Side-chain changes in a minibinder against a putative transcriptional regulator

An arginine, long, flexible and positively charged, stands out on one helix of our target, a putative transcriptional regulator from Actinomycetes. A leucine, a tyrosine and a glutamate follow it along the same helix, so the site mixes charged, greasy and aromatic surfaces.

Target sequence: MRIGELARRTAVSERLLRYYEEQGLLHPARLASGYRVYAESDVDQVRRIRTLLSAGLPTTLIAQVLPCVREDGGRLVPCAGLVADLTRERARIDARIDDLAASRRVLNTVIIAGETEPYDVEPPPGRGSARPAGRPTSTG

Starting binder, 87 residues: SAAAERAFLYLDAANNLQYVIYEAMGDDDLTKEEDEEALRLFKAIKRGSGEAIDQLADWVERNSDKFSERDKRRIAAAFYEVRRLHN

Co-folded model of the target and the binder:
Amino acid sequence: MRIGELARRTAVSERLLRYYEEQGLLHPARLASGYRVYAESDVDQVRRIRTLLSAGLPTTLIAQVLPCVREDGGRLVPCAGLVADLTRERARIDARIDDLAASRRVLNTVIIAGETEPYDVEPPPGRGSARPAGRPTSTG
Amino acid sequence: SAAAERAFLYLDAANNLQYVIYEAMGDDDLTKEEDEEALRLFKAIKRGSGEAIDQLADWVERNSDKFSERDKRRIAAAFYEVRRLHN
């Protein structure tokens, strides 16, 4: 199939499909005219690439994973040597989630304080309506 | 080594920046010239050019009407990582 059909079937832009080729994740054949030709198996390959990218894996790690992964009963099964790398990457993702959750809790504390007893700050000058907004209501 | 690890992390950040920008855009959002300019800048960034990082930021700003606010935040975060690891 040509790049346009692959893009439609996978919901991935042609620009991004060319990016995957540049990264060594796809290997389309070339016609004498220079046009890319993709196999049916490339549909599944693009979907695997998207899954790994959506999980936040670095593209260099994805390039190592894809040759090492095979399908078994419709599931992706990595080679044993890669499991440690994937486990470490999962732990890194978990740490980022914890960091973001902690940041969200701090922000919520500041927002709640502002909804309860804001510190009045003179707004930037804007004649005619330059007065500080009244005390915010707790409706939000 | 620490230097090799930092170089690996930098390349990953640069690849992620390219990915985030490309995911945010449809095929018809760029002219051929705009697309080729961005591709040249991505390659230069992966080779370690700090000037290319700044030039790509200008390119993103010139095309800012083509990005959602969510995409702008993702792109900004990706730039932050590239700049952090470049220095």
């Amino acid at each position: 199939m040509r790049i346009g059909e692959l893009a439609r079937r996978t919901a991935v832009s042609e620009r991004l499909l060319r990016y995957y080729e540049e990264q060594g994740l796809l290997h389309p054949a070339r016609l004498a005219s220079g046009y890319r030709v993709y196999a049916e198996s490339d549909v599944d390959q693009v979907r695997r690439i998207r899954t790994l990218l959506s999980a936040g894996l670095p593209t260099t790690l994805i390039a190592q994973v894809l040759p090492c992964v095979r399908e078994d009963g419709g599931r992706l099964v990595p080679c044993a040597g890669l499991v440690a790398d994937l486990t470490r990457e999962r732990a890194r993702i978990d740490a980022r989630i914890d960091d973001l959750a902690a940041s969200r809790r701090v922000l919520n504390t500041v927002i709640i304080a502002g909804e309860t007893e804001p510190y009045d700050v003179e707004p930037p000058p804007g004649r005619g309506s330059a007065r500080p907004a009244g005390r915010p209501t707790s409706t939000g | 080594s620490a230097a090799a690890e930092r170089a690996f992390l930098y390349l990953d950040a640069a690849n992620n920046l390219q990915y985030v920008i490309y995911e945010a855009m449809g095929d018809d959002d760029l002219t051929k010239e705009e697309d080729e300019e961005a591709l040249r800048l991505f390659k230069a960034i992966k080779r370690g050019s700090g000037e290319a990082i700044d030039q790509l930021a200008d390119w993103v700003e010139r095309n800012s009407d083509k990005f959602s606010e969510r995409d702008k935040r993702r792109i900004a975060a990706a730039f932050y990582e590239v700049r952090r690891l470049h220095n």

All the structures and binding outcomes discussed here come from computation, and none has been measured.

In the starting model, target R15 is surrounded by binder Y22 on helix 1, G26, D27 and L30 in the following loop, and D35 on helix 2. Binder N15, Q18, Y19 and Y22 gather around the target's own Y19, while binder F8 and D12 lie against the stretch from target P58 to T60. Each mutant is made from the current lead, the best design so far, and compared with it.

We begin with Q to R at position 18, which is expected to leave affinity about the same. On helix 1, the arginine rests against target Y19 as the glutamine does, and adds a salt bridge to target E22. The extra charge pair brings no clear benefit, so the starting design remains the current lead.

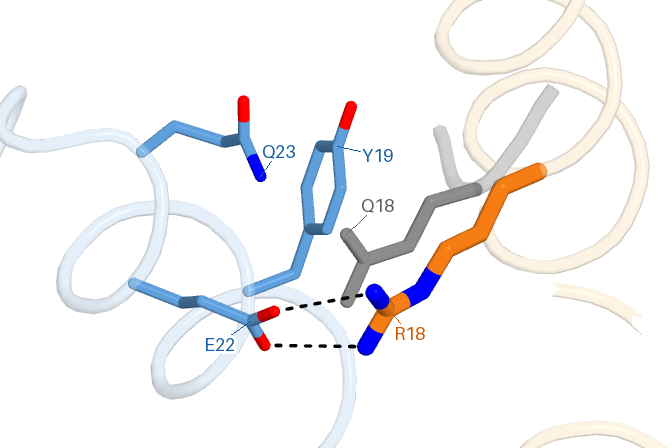
Q to R at position 18 with target Y19, E22 and Q23, showing the old side chain in gray, the new in orange and target residues in blue. Dashes in these pictures mark polar contacts in a single prediction; the text goes by what most predictions agree on, which may be fewer bonds.

F to R at position 8 is expected to enhance affinity. The phenylalanine, early in helix 1, leans on target T60, whereas the arginine has no lasting partner on the target. The contacts do not explain the gain. This mutant becomes the current lead.

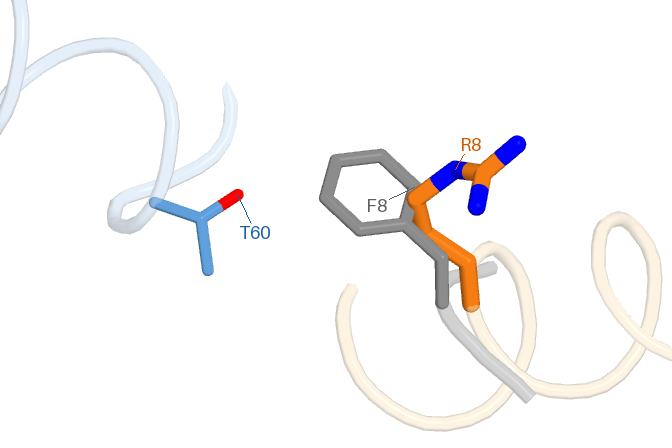
F to R at position 8, with target T60.

With D to T at position 12, we expect reduced affinity. Both side chains sit against P58 in a target loop, so the contacts show no obvious loss. The aspartate's charge may matter, or the β-branched threonine may suit helix 1 poorly. D12 stays.

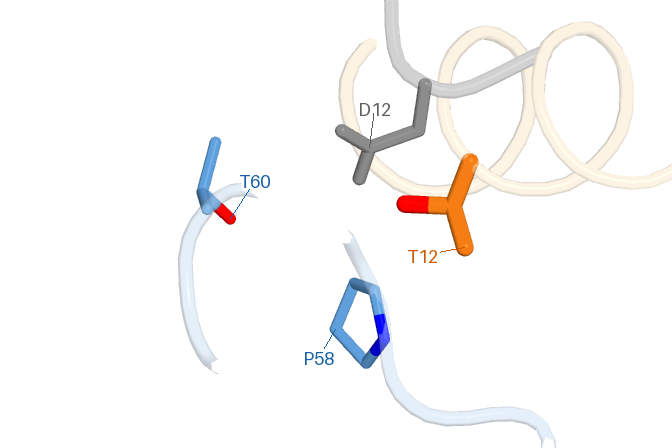
D to T at position 12, with target P58 and T60.

Combining D to G at position 12 with D to I at position 27 is expected to reduce affinity greatly. In the current lead, binder D12 touches target P58, and binder D27 hydrogen bonds to the backbone of target E14 and R15. The mutant cannot be placed reliably on the target, and this pair alone cannot tell us how the blame divides.

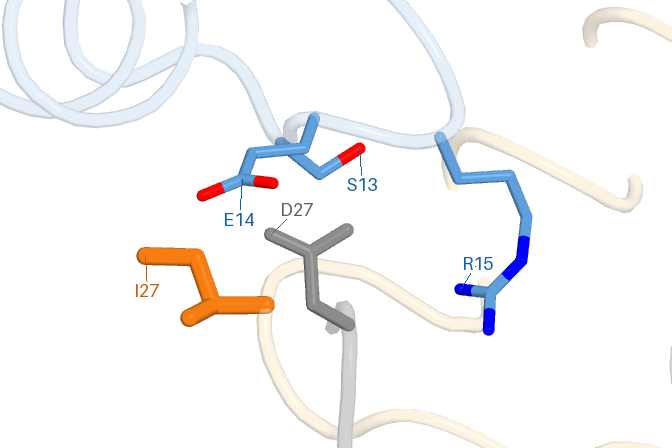
D to I at position 27, with the mutant laid onto the earlier design's pose beside target S13, E14 and R15.

Y to K at position 22 is expected to reduce affinity sharply. The tyrosine, near the end of helix 1, lies across target R15 and Y19, and with lysine no trustworthy complex emerges. Plausibly the binder suffers both from losing a broad ring and from bringing a positive charge near the arginine.

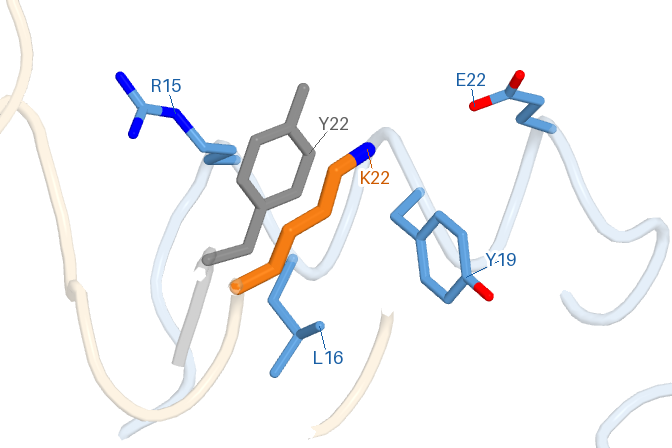
Y to K at position 22, with target R15, L16, Y19 and E22.

For N to D at position 15 together with L to Y at position 30, expected affinity is essentially unchanged. Binder position 15 keeps its backbone hydrogen bond to target Y19 but loses its bond to target Q23, and either residue at 30 only grazes target R15. Elsewhere, among other shifts, a salt bridge forms from binder E81 to target R96 as one from binder K46 to target E22 disappears. Neither mutation is kept.

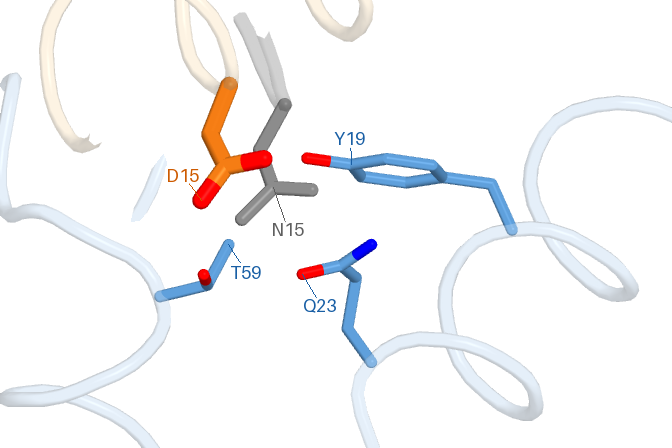
N to D at position 15, with target Y19, Q23 and T59.

Changing D to Y at position 35 is expected to reduce affinity by a wide margin. The aspartate reaches from helix 2 to form a salt bridge with target R15. The mutant has no dependable bound structure, but a bulky, neutral ring would remove that charge pairing and might crowd the arginine.

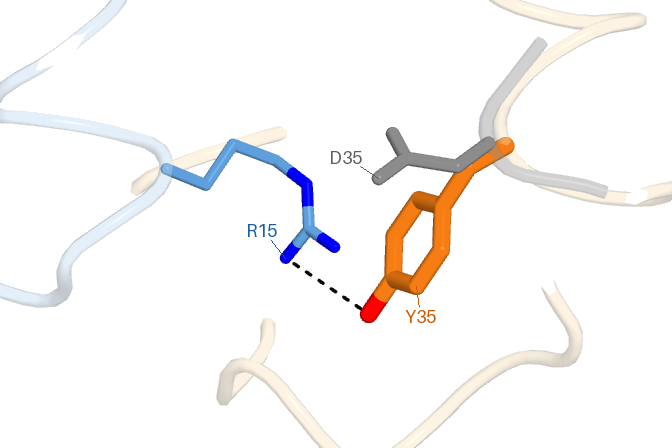
D to Y at position 35, with target R15.

W to F at position 59 makes little difference to expected affinity. Neither ring on helix 3 holds a contact with the target. A salt bridge appears elsewhere, from binder E5 to target R92, but the current lead stands.

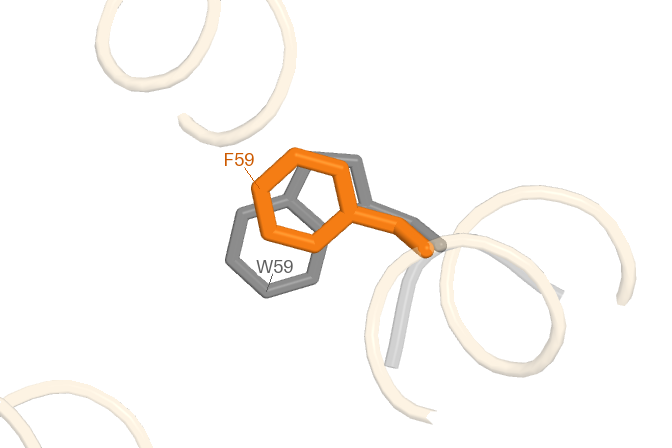
W to F at position 59, with no target residue close enough to draw.

Y to I at position 19, paired with L to Y at position 39, is expected to enhance affinity. On helix 1, the isoleucine retains contact with target Y19 and L53 and gives up target L16. On helix 2, where the leucine only brushes target E22, the tyrosine rests against it and forms a hydrogen bond.

The neighbours rearrange too. Binder N15, Q18 and K46 gain hydrogen bonds to target Y19, while N15 loses its backbone bond there and K46 its salt bridge to target E22. A better fit around the target's tyrosine may explain the gain, though neither mutation can be credited alone. Both join R8 in the current lead.

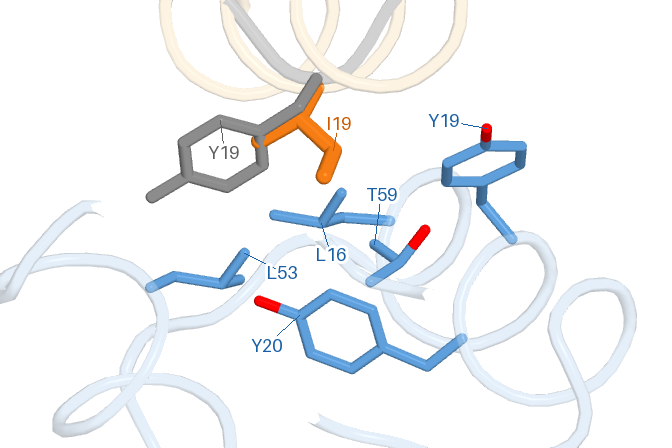
Y to I at position 19, with target L16, Y19, Y20, L53 and T59.

D to I at position 12 is expected to reduce affinity. In this lead the aspartate both touches target P58 and hydrogen bonds to target T60. Isoleucine preserves only the proline contact, which suggests that packing alone is not enough here.

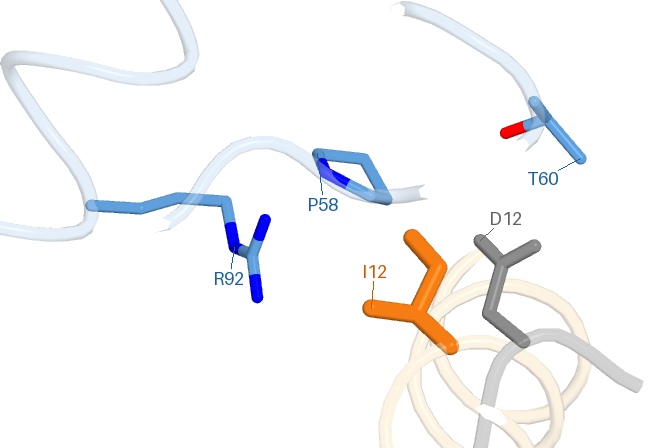
D to I at position 12, with target P58, T60 and R92.

From D to Q at position 35 we expect a reduction in affinity. Glutamine still lies against target R15 and hydrogen bonds to it, but the salt bridge is gone. A neutral amide seems an incomplete substitute for a carboxylate beside this arginine.

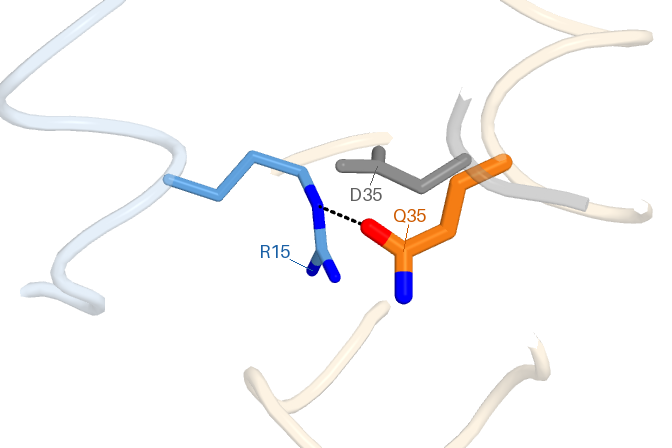
D to Q at position 35, with target R15.

On its own, D to I at position 27 is expected to reduce affinity. The loop aspartate nestles against target S13 and E14 and bonds to the backbone of E14 and R15, whereas isoleucine merely skims S13. Backbone NH groups at the start of a helix welcome a carboxylate, which probably outweighs repulsion from the E14 side chain. The loss is smaller than for the earlier pair, hinting that G12 also contributed, although the lead has since changed.

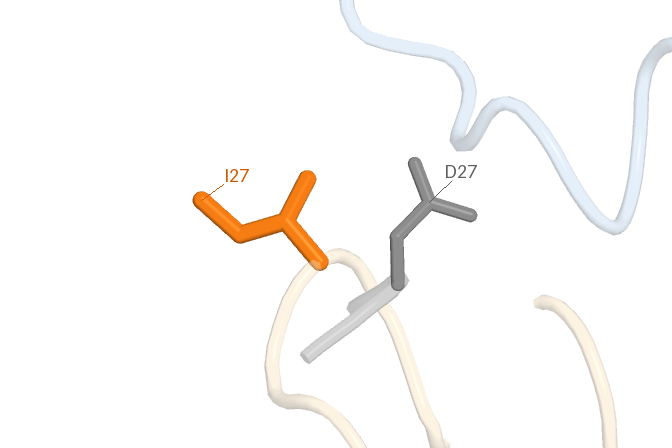
D to I at position 27, with the old binder laid onto the new pose and no target residue close enough to draw.

Mutating K to I at position 46 is expected to reduce affinity. The lysine on helix 2 hydrogen bonds to target Y19, while isoleucine makes no sustained contact. Binder Q18 also loses its bond to that tyrosine, so these polar contacts may support one another.

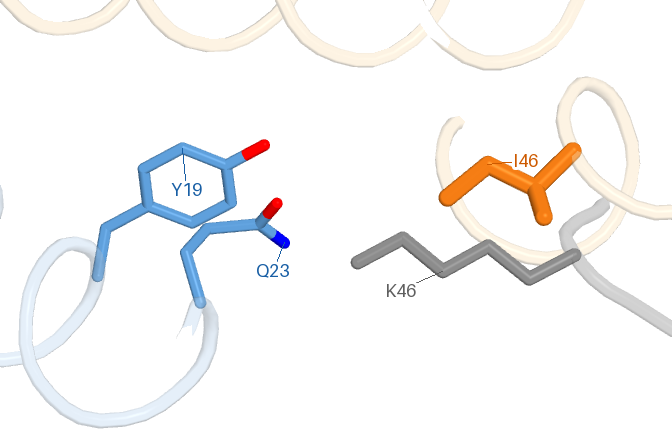
K to I at position 46, with target Y19 and Q23.

Together, D to N at position 12 and Y to D at position 22 are expected to reduce affinity severely. The mutations alter the partner of target P58 and T60 and remove the ring covering target R15, L16 and Y19. No reliable complex is predicted. The result fits a need for the ring, but does not isolate it.

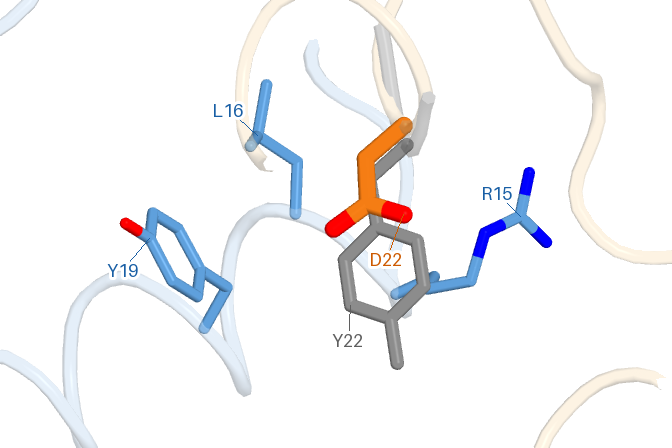
Y to D at position 22, with target R15, L16 and Y19.

With K to D at position 46, the expected reduction in affinity is large. The bond to target Y19 goes, and new contacts from binder L9 to target R92 and binder K43 to target E22 do not compensate. Since aspartate fares worse than isoleucine, its negative charge may carry an added cost near target E22.

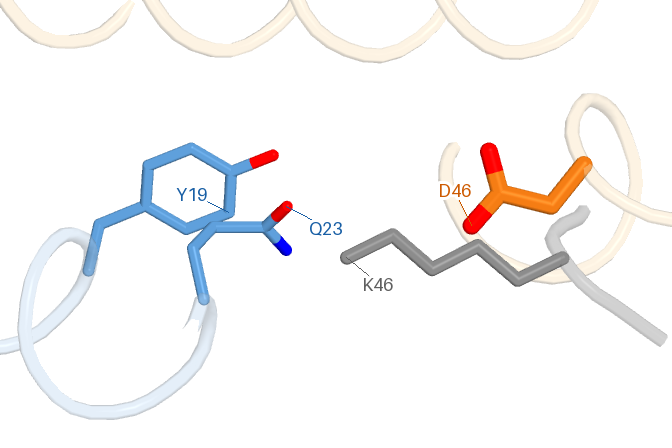
K to D at position 46, with target Y19 and Q23.

D to Y at position 27 is expected to reduce affinity. The tyrosine settles against target V12 and S13 and bonds to the V12 backbone. However, the aspartate's bonds to target E14 and R15 vanish, as does the backbone bond from binder G26 to R15. Like isoleucine, tyrosine apparently cannot cap the target helix as the small acid does.

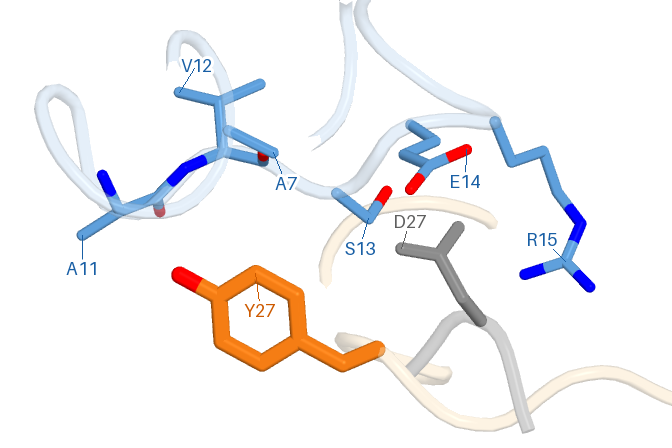
D to Y at position 27, with target A7, A11, V12, S13, E14 and R15.

A mutant carrying N to S at position 15 and D to E at position 35 is expected to have reduced affinity. The asparagine hydrogen bonds to target Y19, Q23 and T59, which the shorter serine hardly reaches. The glutamate keeps the salt bridge to target R15 and adds one to target R18. Serine looks the likelier cause, but the two are not tested apart.

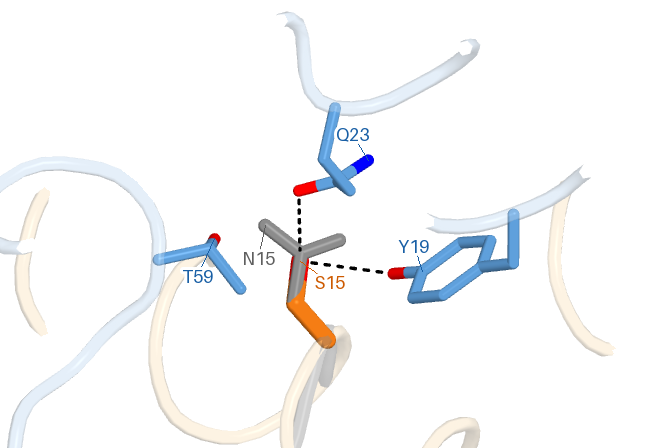
N to S at position 15, with the old binder laid onto the new pose beside target Y19, Q23 and T59.

M to L at position 25 is expected to enhance affinity. Both loop residues make only glancing contact with target S13 and R15, so the contacts offer no explanation. Perhaps the less flexible leucine steadies the loop. L25 enters the current lead.

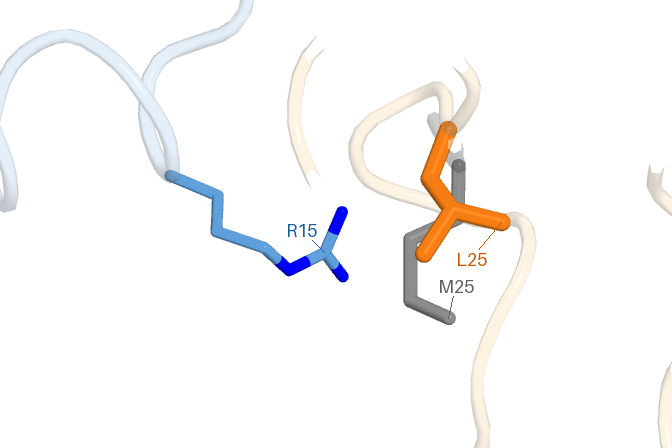
M to L at position 25, with target R15.

E to Q at position 23 with Y to A at position 39 leaves expected affinity much as it is. Position 23, on helix 1, stays at the fringe of target L16 and now also of L53. Alanine loses the tyrosine's hold on target E22, while binder E81 gains a salt bridge to target R96. Binder Y39 may therefore be dispensable, unless the other changes mask its loss. Neither mutation is carried forward.

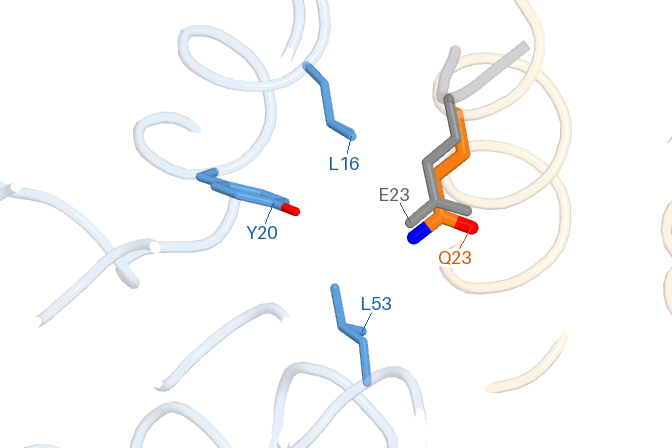
E to Q at position 23, with target L16, Y20 and L53.

The best design overall carries F to R at position 8, Y to I at position 19, M to L at position 25 and L to Y at position 39. Together these are expected to enhance affinity greatly over the start, and the interface is predicted with confidence.

Its sequence: SAAAERARLYLDAANNLQIVIYEALGDDDLTKEEDEEAYRLFKAIKRGSGEAIDQLADWVERNSDKFSERDKRRIAAAFYEVRRLHN

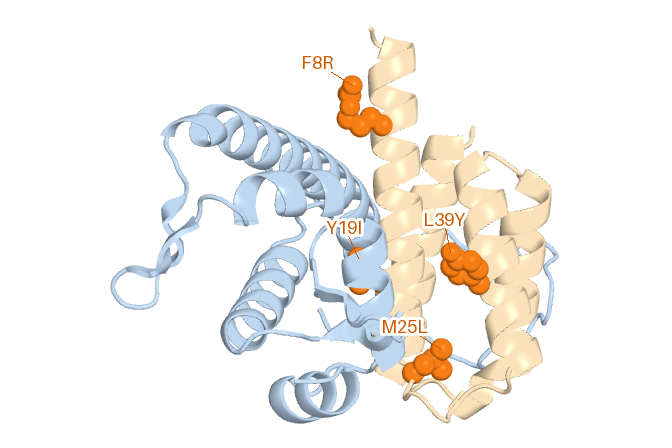
The whole final complex, with the target pale blue, the binder pale orange and side chains that differ from the start as orange spheres.

The predictions favor a binder that surrounds target R15 and Y19. For the arginine, that means an acid at binder position 35 to pair with its charge, and an aspartate at 27 to meet its backbone. A tyrosine at 22 spans both target residues. Around target Y19, the favored arrangement has hydrogen-bonding side chains, binder N15, Q18 and K46, beside a hydrophobic residue at 19, with I19 and Y39 supported only as a pair. An aspartate at 12 holds the patch at target P58 and T60.

Binder R8 and L25 are also preferred, despite making little direct contact. The predictions argue against replacing the acids at 12, 27 or 35 with neutral side chains, trading the ring at 22 for a charged residue, or removing the lysine at 46, above all in favor of an acid.